# Shaping a minibinder for an Aha1-like domain

The surface this binder covers combines aromatic and aliphatic side chains, acidic groups and an exposed stretch of backbone. It belongs to an Actinomycetes protein, the Activator of Hsp90 ATPase homologue 1/2-like C-terminal domain-containing protein.

Target: MSAPREIVLRKEFPDPVDDVWSAVTDSERLGRWFGTYTGRGRVGGTVEFTVTGEVDAGGEVAQPVTVTIHECDAPRRLVVDIPEDATRSWRVAVDIEPAGEGAVLVFTQAVLEGMDGADIAAGWRWYLDRLEASLHDAEMPQWAAYAPS

Starting binder, 64 residues: QIREGWYFILKELGKGEDGYYYMVVAPMDNPKDVVHVRVKEEDVEEAFRKRSSPFFAKLKVEIL

In silico complex, binder last:
């Protein structure tokens, strides 16, 4: 039995903690780089999340997923479960710490048995770079640069 | 025709009686190209076991 693994990604932002937090937690801002949600997201509760942006460029709306909120300590920490199937979910954590006038975001995800950690890291690095682009009105990074071989 | 690549999974339509899963997907490097596909059941099971999120996976698809 191997020990559980984690993917840990760090990203520095010139933006203050509160701005980075709002880009992760405000539905409209989150929708600029990842997706939107409905529901009032309280600890122990759920929101309905739909991936948006490039994913719906062809006019097809993605199926929403239910996301469970386990921790929300604004503006510093969010822990959620993102469902994989009826029996498994991805537990992810976002920690945001001040760094000078900016912030450091630390993303953590558990790597469950059978998951490909390199694929997980590539996907989230792509989305975190999209987060930065959304804060600075920059061109969105293209998936081709991140796709594992 | 079979293509392997990274796809957003837009909708899971379900398993057919023919050993295939049916889905609506979009290539992650060309998301405007929404396609209906089928994927062999064994390939879906492996991809879903390995995938990085519920939102996308690497799949071997047959475009319908």
């Amino acid at each position: 039995m191997s020990a559980p693994r984690e993917i840990v990604l760090r990203k520095e932002f010139p933006d203050p903690v509160d701005d980075v937090w709002s880009a992760v937690t405000d539905s409209e801002r989150l929708g600029r780089w990842f997706g939107t949600y409905t529901g009032r997201g309280r600890v122990g509760g759920t929101v309905e999340f739909t991936v948006t942006g490039e994913v719906d460029a062809g006019g097809e709306v993605a199926q929403p997923v239910t996301v469970t909120i386990h921790e929300c300590d604004a503006p510093r920490r969010l822990v959620v479960d993102i469902p994989e199937d009826a029996t498994r979910s991805w537990r992810v954590a976002v920690d945001i710490e001040p760094a000078g006038e900016g912030a450091v975001l630390v993303f953590t995800q558990a790597v469950l048995e059978g998951m490909d950690g390199a694929d997980i890291a590539a996907g989230w690095r792509w989305y975190l770079d999209r987060l930065e682009a959304s804060l600075h009105d920059a061109e969105m990074p293209q998936w081709a640069a991140y796709a594992p071989s | 025709q079979i293509r392997e690549g990274w796809y957003f999974i837009l909708k899971e339509l379900g398993k057919g009686e023919d050993g295939y899963y049916y889905m609506v997907v979009a290539p992650m490097d060309n998301p405007k190209d929404v396609v209906h596909v089928r994927v062999k059941e064994e390939d879906v099971e492996e991809a879903f076991r390995k995938r990085s999120s519920p939102f996308f996976a690497k799949l071997k698809v047959e475009i319908l």

All structures and binding outcomes here are computed, and none comes from an experiment. Each variant is compared with the baseline, the best design so far. Mutated residues are always the binder's.

## Trp6 to Leu, Leu10 to Val

Trp6 lies against target Asp119, Trp143 and Pro148, and Leu10 against target Val55, Glu60 and Ala62. What happens when both shrink?

Prediction: A large loss, with no reliable binding arrangement. Reduced packing at either position could be responsible.

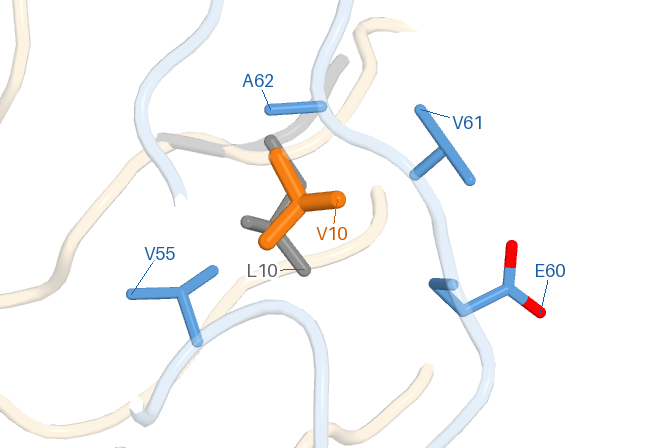
Leu10 to Val near target Val55, Glu60 and Ala62, with the old side chain gray, the new orange and target residues blue. Here and below, any dashes link polar atoms that lie close in one sampled model; the text follows the consensus of the predictions, so the two can differ.

## Lys11 to Ser, Ser53 to Glu

Lys11 forms a salt bridge with target Glu60, while Ser53 grazes target Trp90. How does a more negative binder fare?

Prediction: It scores below the baseline. The bridge disappears and Glu53 adds little contact; either change may suit this acidic surface poorly.

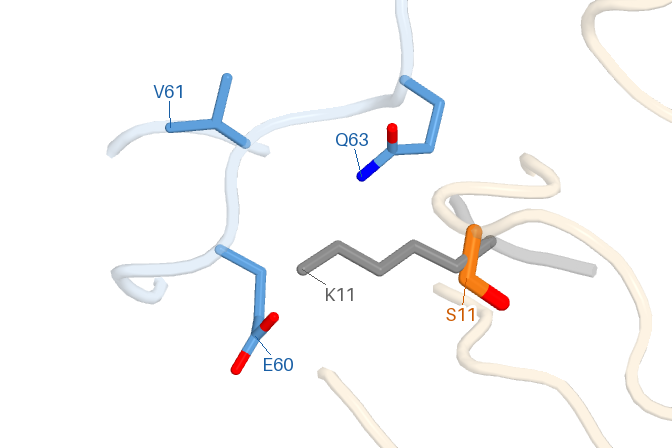
Lys11 to Ser near target Glu60 and Gln63.

## Ile2 to Val, Val34 to Gln

Ile2 has no lasting contact, and Val34 rests on target Gly58 and Glu60. What follows from trimming one and making the other polar?

Prediction: The modelled interaction gets stronger, and both mutations carry forward. Gln34 hydrogen-bonds to the backbone of target Val55 and Glu60, a plausible contribution that cannot be separated from Val2's.

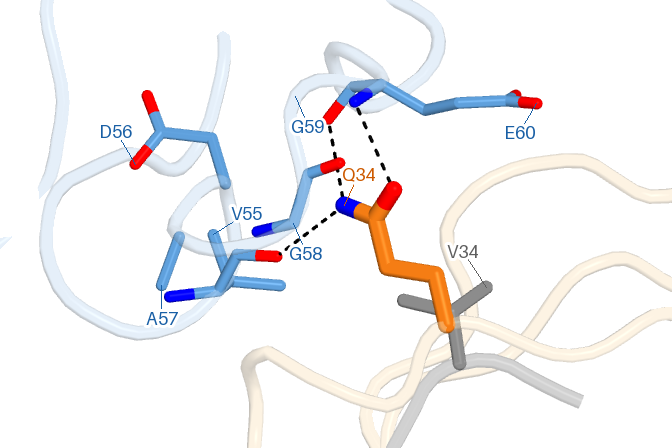
Val34 to Gln near target Val55, Gly58 and Glu60.

## Phe55 to Asn

Phe55 sits against target Phe34, Phe49 and Val51. What does a small amide do here?

Prediction: A gain, and Asn55 joins the baseline. It still touches target Val51 and hydrogen-bonds to target Tyr127, while binder Ser52 reaches target Trp143. These adjustments may outweigh the ring's lost packing.

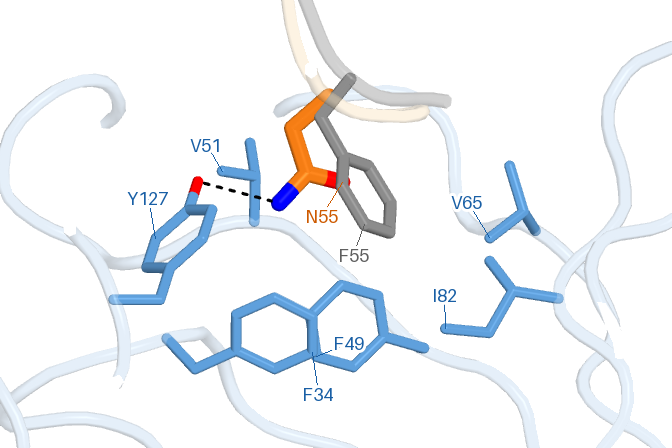
Phe55 to Asn near target Phe34, Phe49, Val51 and Tyr127.

## Pro31 to Gln, Arg49 to Asp

Pro31 rests on target Glu54 and Val55; Arg49 skims target Gly114 and Asp116. What if the loop loses its proline and the charge reverses?

Prediction: The modelled interaction gets much weaker. Binder positions 8, 10, 31 and 34 all lose contacts with target Val55, suggesting that the whole patch is disturbed.

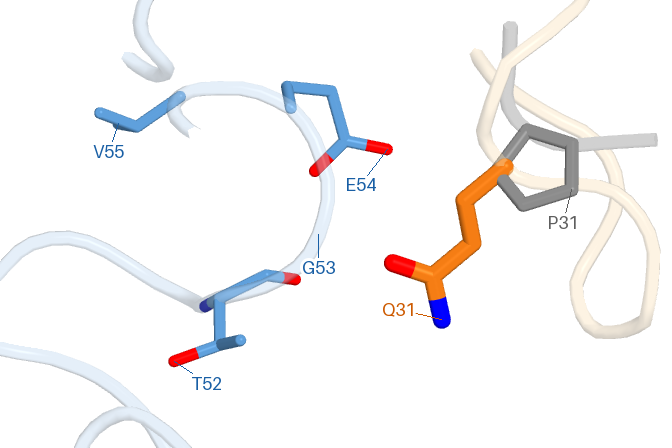
Pro31 to Gln near target Glu54 and Val55.

## Val24 to Ala, Met28 to Leu

Val24 brushes target Glu60, and Met28 leans on target Trp126 and Trp143. How do shorter side chains compare?

Prediction: They score far below the baseline, with no dependable placement. Branched leucine may fit the tryptophans less well than flexible methionine, though Ala24 could also matter.

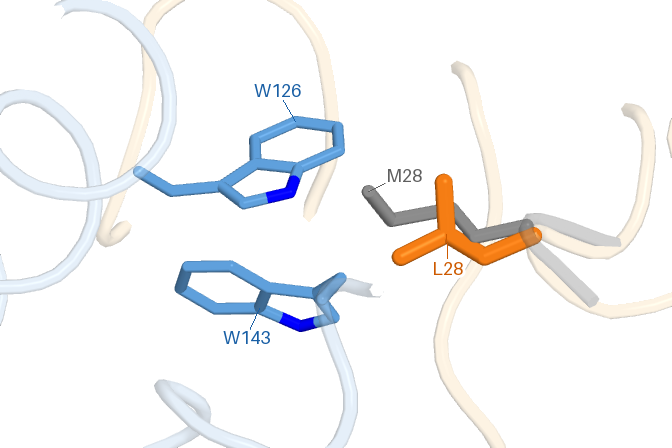
Met28 to Leu, overlaid on the baseline pose, near target Trp126 and Trp143.

## Asn55 to Phe, Phe56 to Tyr

Asn55 hydrogen-bonds to target Tyr127, and Phe56 contacts target Trp126, Tyr127 and Trp143. What comes of restoring one ring and adding a hydroxyl to the other?

Prediction: Essentially no change, so the baseline stays. Phe55 regains its hydrophobic partners, while Tyr56 keeps only target Trp143. Opposing effects may cancel.

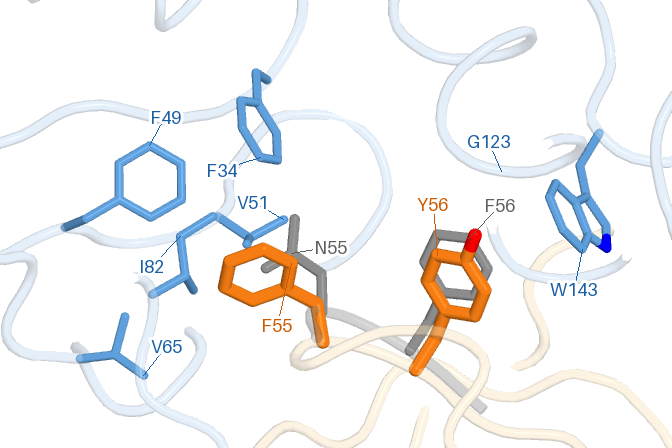
Asn55 to Phe and Phe56 to Tyr near target Phe34, Phe49 and Trp143.

## Lys11 to Tyr, Pro54 to Phe

Lys11 pairs with target Glu60, and Pro54 nestles against target Ile82 and Trp90. What do aromatic rings do here?

Prediction: A large loss, leaving the binder's position uncertain. Tyrosine cannot form the salt bridge, and phenylalanine may reshape the loop.

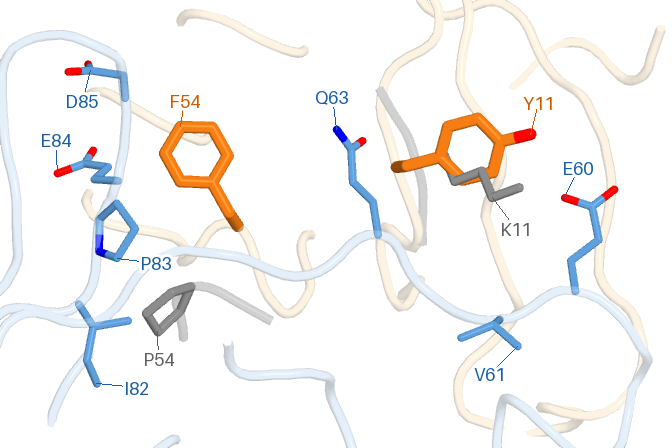
Lys11 to Tyr and Pro54 to Phe, overlaid on the baseline pose, near target Glu60 and Ile82.

## Ser52 to Trp, Pro54 to Phe

Ser52 bonds to the backbone of target Asp119, while Pro54 meets target Ile82 and Trp90. How does this loop respond to bulk?

Prediction: The pair is expected to hurt greatly. Trp52 lies on target Trp90 and Phe54 only grazes target Trp124, suggesting that crowding displaces the loop.

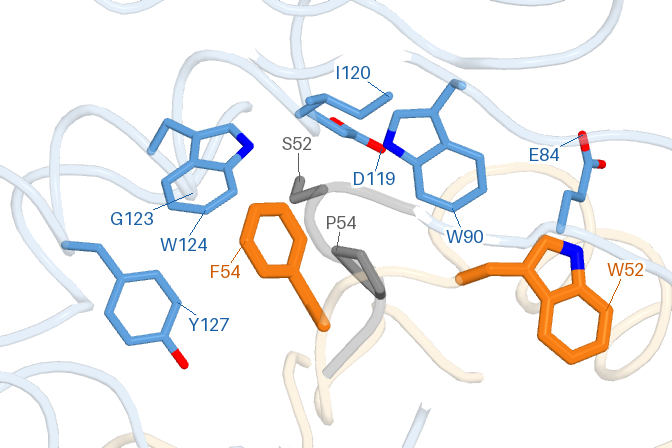
Ser52 to Trp and Pro54 to Phe near target Trp90, Asp119 and Trp124.

## Glu12 to Ala

Glu12 makes only glancing contact with target Gln63. Does its side chain matter?

Prediction: The variant scores far below the baseline, although Ala12 makes a backbone hydrogen bond to target Gln63. The contacts do not explain this.

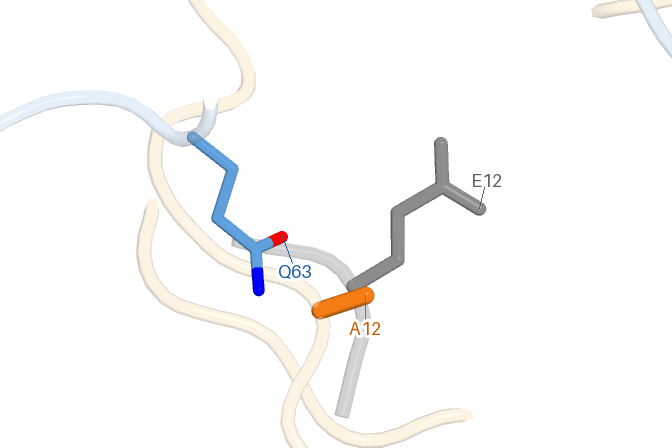
Glu12 to Ala near target Gln63.

## Gln34 to Tyr, Ser53 to Ile

Gln34 bonds to the backbone of target Val55 and Glu60; Ser53 skims target Trp90 and Tyr127. What does more hydrophobic surface bring?

Prediction: A much weaker modelled interaction. Tyr34 meets target Val55 and Val61, and Ile53 target Ile120, Gly123 and Trp124. This packing apparently cannot replace the lost hydrogen bonds and binder Lys11's salt bridge.

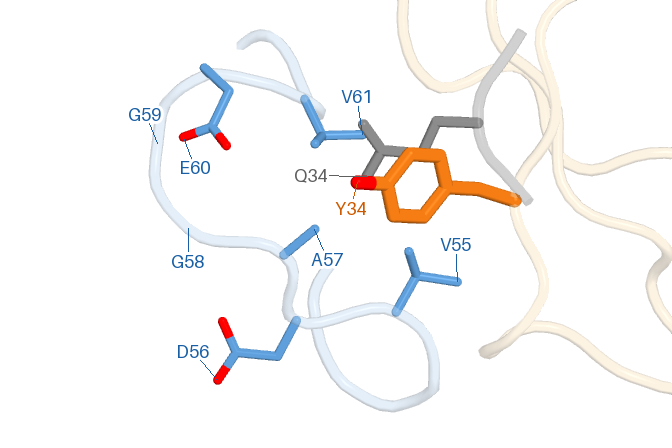
Gln34 to Tyr near target Val55, Glu60 and Val61.

## Arg51 to Gln

Arg51 lightly touches target Glu84, Trp90, Asp119 and Ile120. What happens without its charge?

Prediction: A large loss. Gln51 remains peripheral, and binder Ser52 loses its contacts with target Asp119 and Trp143. Attraction to the nearby acids may help position this loop.

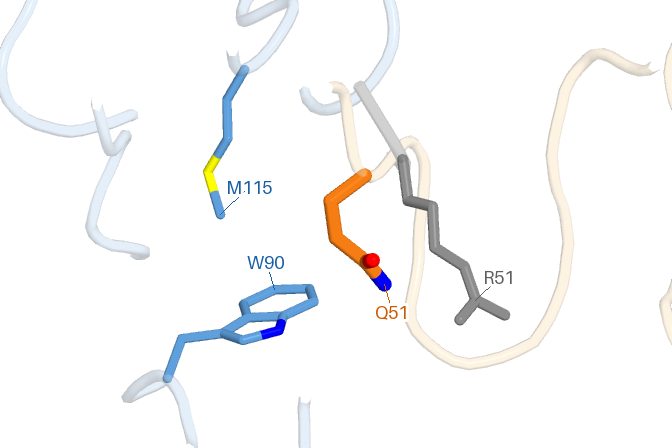
Arg51 to Gln near target Trp90 and Met115, with the baseline overlaid on the variant's pose.

## Gln34 to Val, Phe56 to Tyr

Gln34 bonds to target backbone, and Phe56 lies against target Trp126, Tyr127 and Trp143. How do valine and tyrosine fare together?

Prediction: They score below the baseline. Val34 keeps the packing without the hydrogen bonds, and Tyr56 makes only faint contacts. Its hydroxyl may fit the aromatic patch poorly.

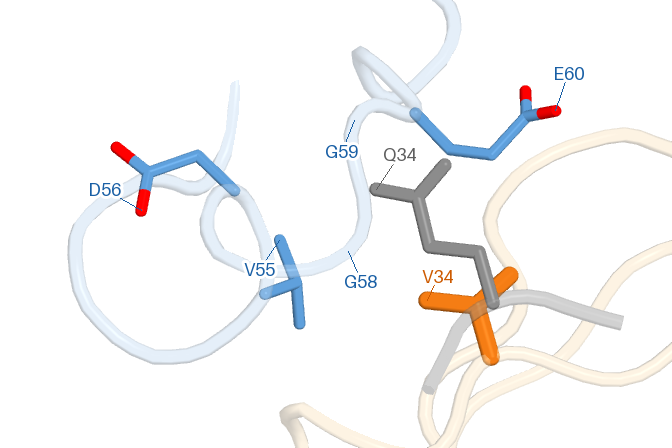
Gln34 to Val near target Val55, Gly58 and Glu60.

## Glu12 to Leu, Lys32 to Asn

Glu12 brushes target Gln63, and Lys32 rests on target Ala57. What if both become neutral?

Prediction: This is expected to hurt badly, and no trustworthy complex emerges. Losing Glu12 may suffice, given the alanine variant.

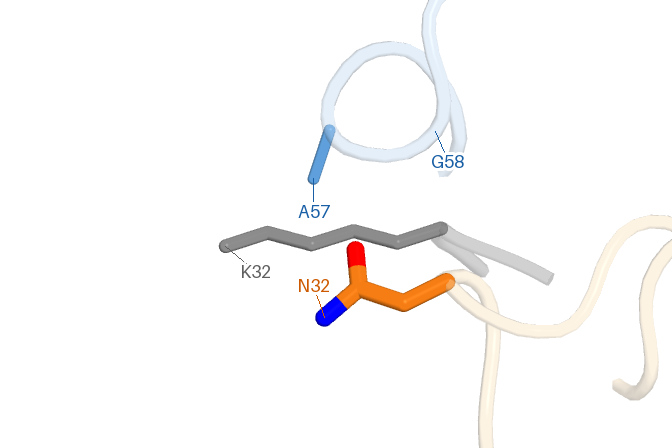
Lys32 to Asn near target Ala57 and Gly58.

## Arg51 to Asp

Arg51 sits at the fringe of target Glu84 and Asp119. What does reversing its charge do?

Prediction: The modelled interaction gets far weaker, without a settled arrangement. Together with the glutamine variant, this suggests a preference for positive charge.

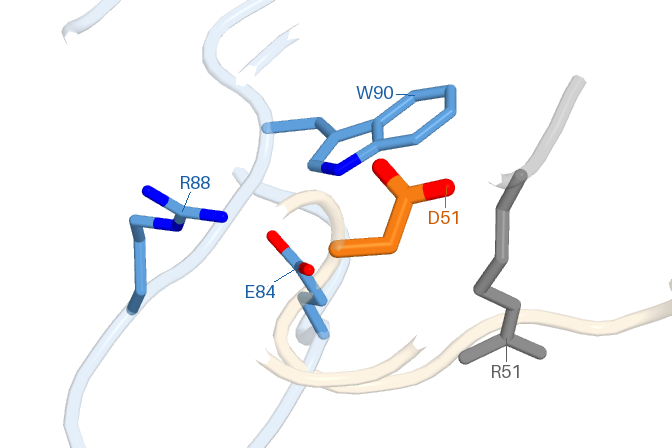
Arg51 to Asp, overlaid on the baseline pose, near target Glu84, Arg88 and Trp90.

## Gln34 to Val, Ser52 to Ala

Both residues hydrogen-bond to target backbone, Gln34 at Val55 and Glu60, and Ser52 at Asp119. What happens when both become nonpolar?

Prediction: A gain, and both enter the baseline. Val34 touches target Glu60, Ala52 fits against target Asp119 and Trp143, and binder Arg49 reaches target Gly114. Close packing may repay the lost bonds, since burying polar groups costs them their water.

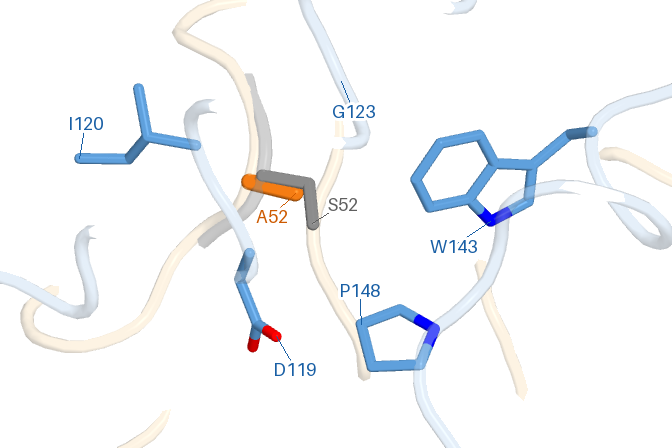
Ser52 to Ala near target Asp119 and Trp143.

## Val24 to Asn, Asn55 to Leu

Val24 now rests on target Glu60, and Asn55 bonds to target Tyr127. What if they trade polarity?

Prediction: The variant scores far below the baseline. Leu55 contacts target Phe34, Phe49 and Val51, but the Tyr127 bond goes. Binder Lys11 and Glu12 also lose their polar links, which probably contributes.

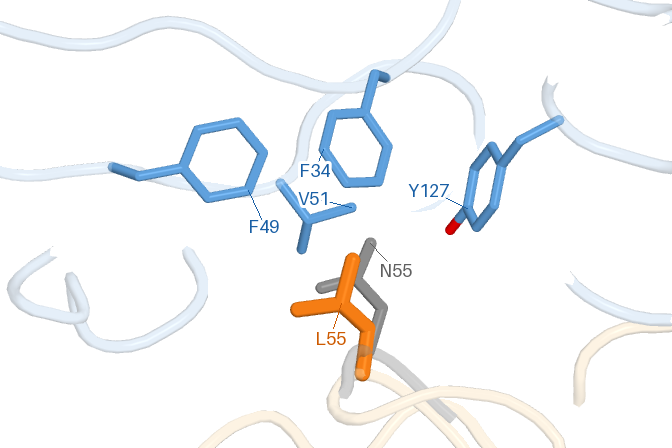
Asn55 to Leu near target Phe34, Phe49, Val51 and Tyr127.

## Leu10 to Met, Phe56 to Ile

Leu10 touches target Val55, Glu60 and Ala62, and Phe56 target Trp126, Tyr127 and Trp143. How do other hydrophobic shapes compare?

Prediction: The modelled interaction gets weaker. Ile56 keeps the same partners, but Met10 shifts toward target Val61 and binder Lys11 loses its salt bridge. The first strand may sit less well.

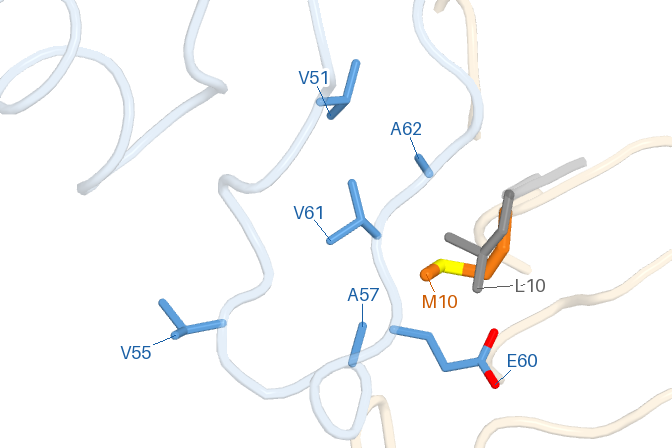
Leu10 to Met near target Val55, Glu60, Val61 and Ala62.

## What this target wants

The best design carries Ile2 to Val, Ser52 to Ala and Phe55 to Asn, and its predicted binding is far above the start's.

Final binder: QVREGWYFILKELGKGEDGYYYMVVAPMDNPKDVVHVRVKEEDVEEAFRKRASPNFAKLKVEIL

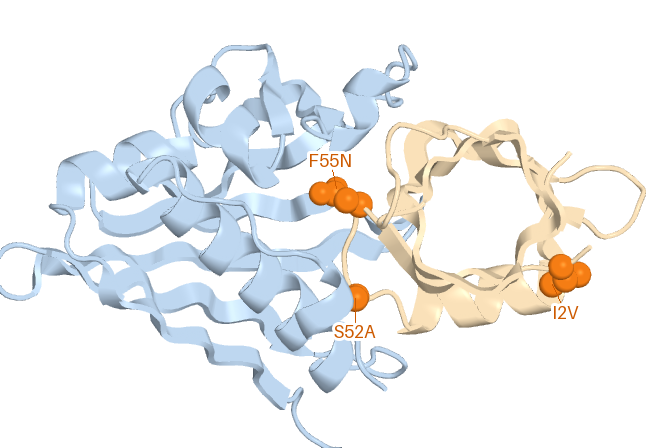
The final complex, with the target pale blue, the binder pale orange and side chains that differ from the start as orange spheres.

The predictions favor hydrophobic side chains on the target's aromatic patch around Trp126 and Trp143, supplied by binder Trp6, Phe8, Met28 and Phe56. Along the binder's first strand, they favor Leu10 against target Val55, backbone pairing with target Gln63, and a positive Lys11 beside target Glu60. Support for these comes from contacts and paired mutations, so individual contributions remain uncertain.

Single mutations favor binder Arg51 near the target's acids, Asn55 within reach of target Tyr127, and binder Glu12 for reasons the contacts leave open. The binder's loops fare best with compact residues at 52 and 53 and prolines at 31 and 54, while position 34 accommodates valine or glutamine.

The predictions argue against adding bulk at binder positions 52 to 54, removing the charges at 11, 12 or 51, and gaining hydrophobic contact at the expense of the salt bridge to target Glu60.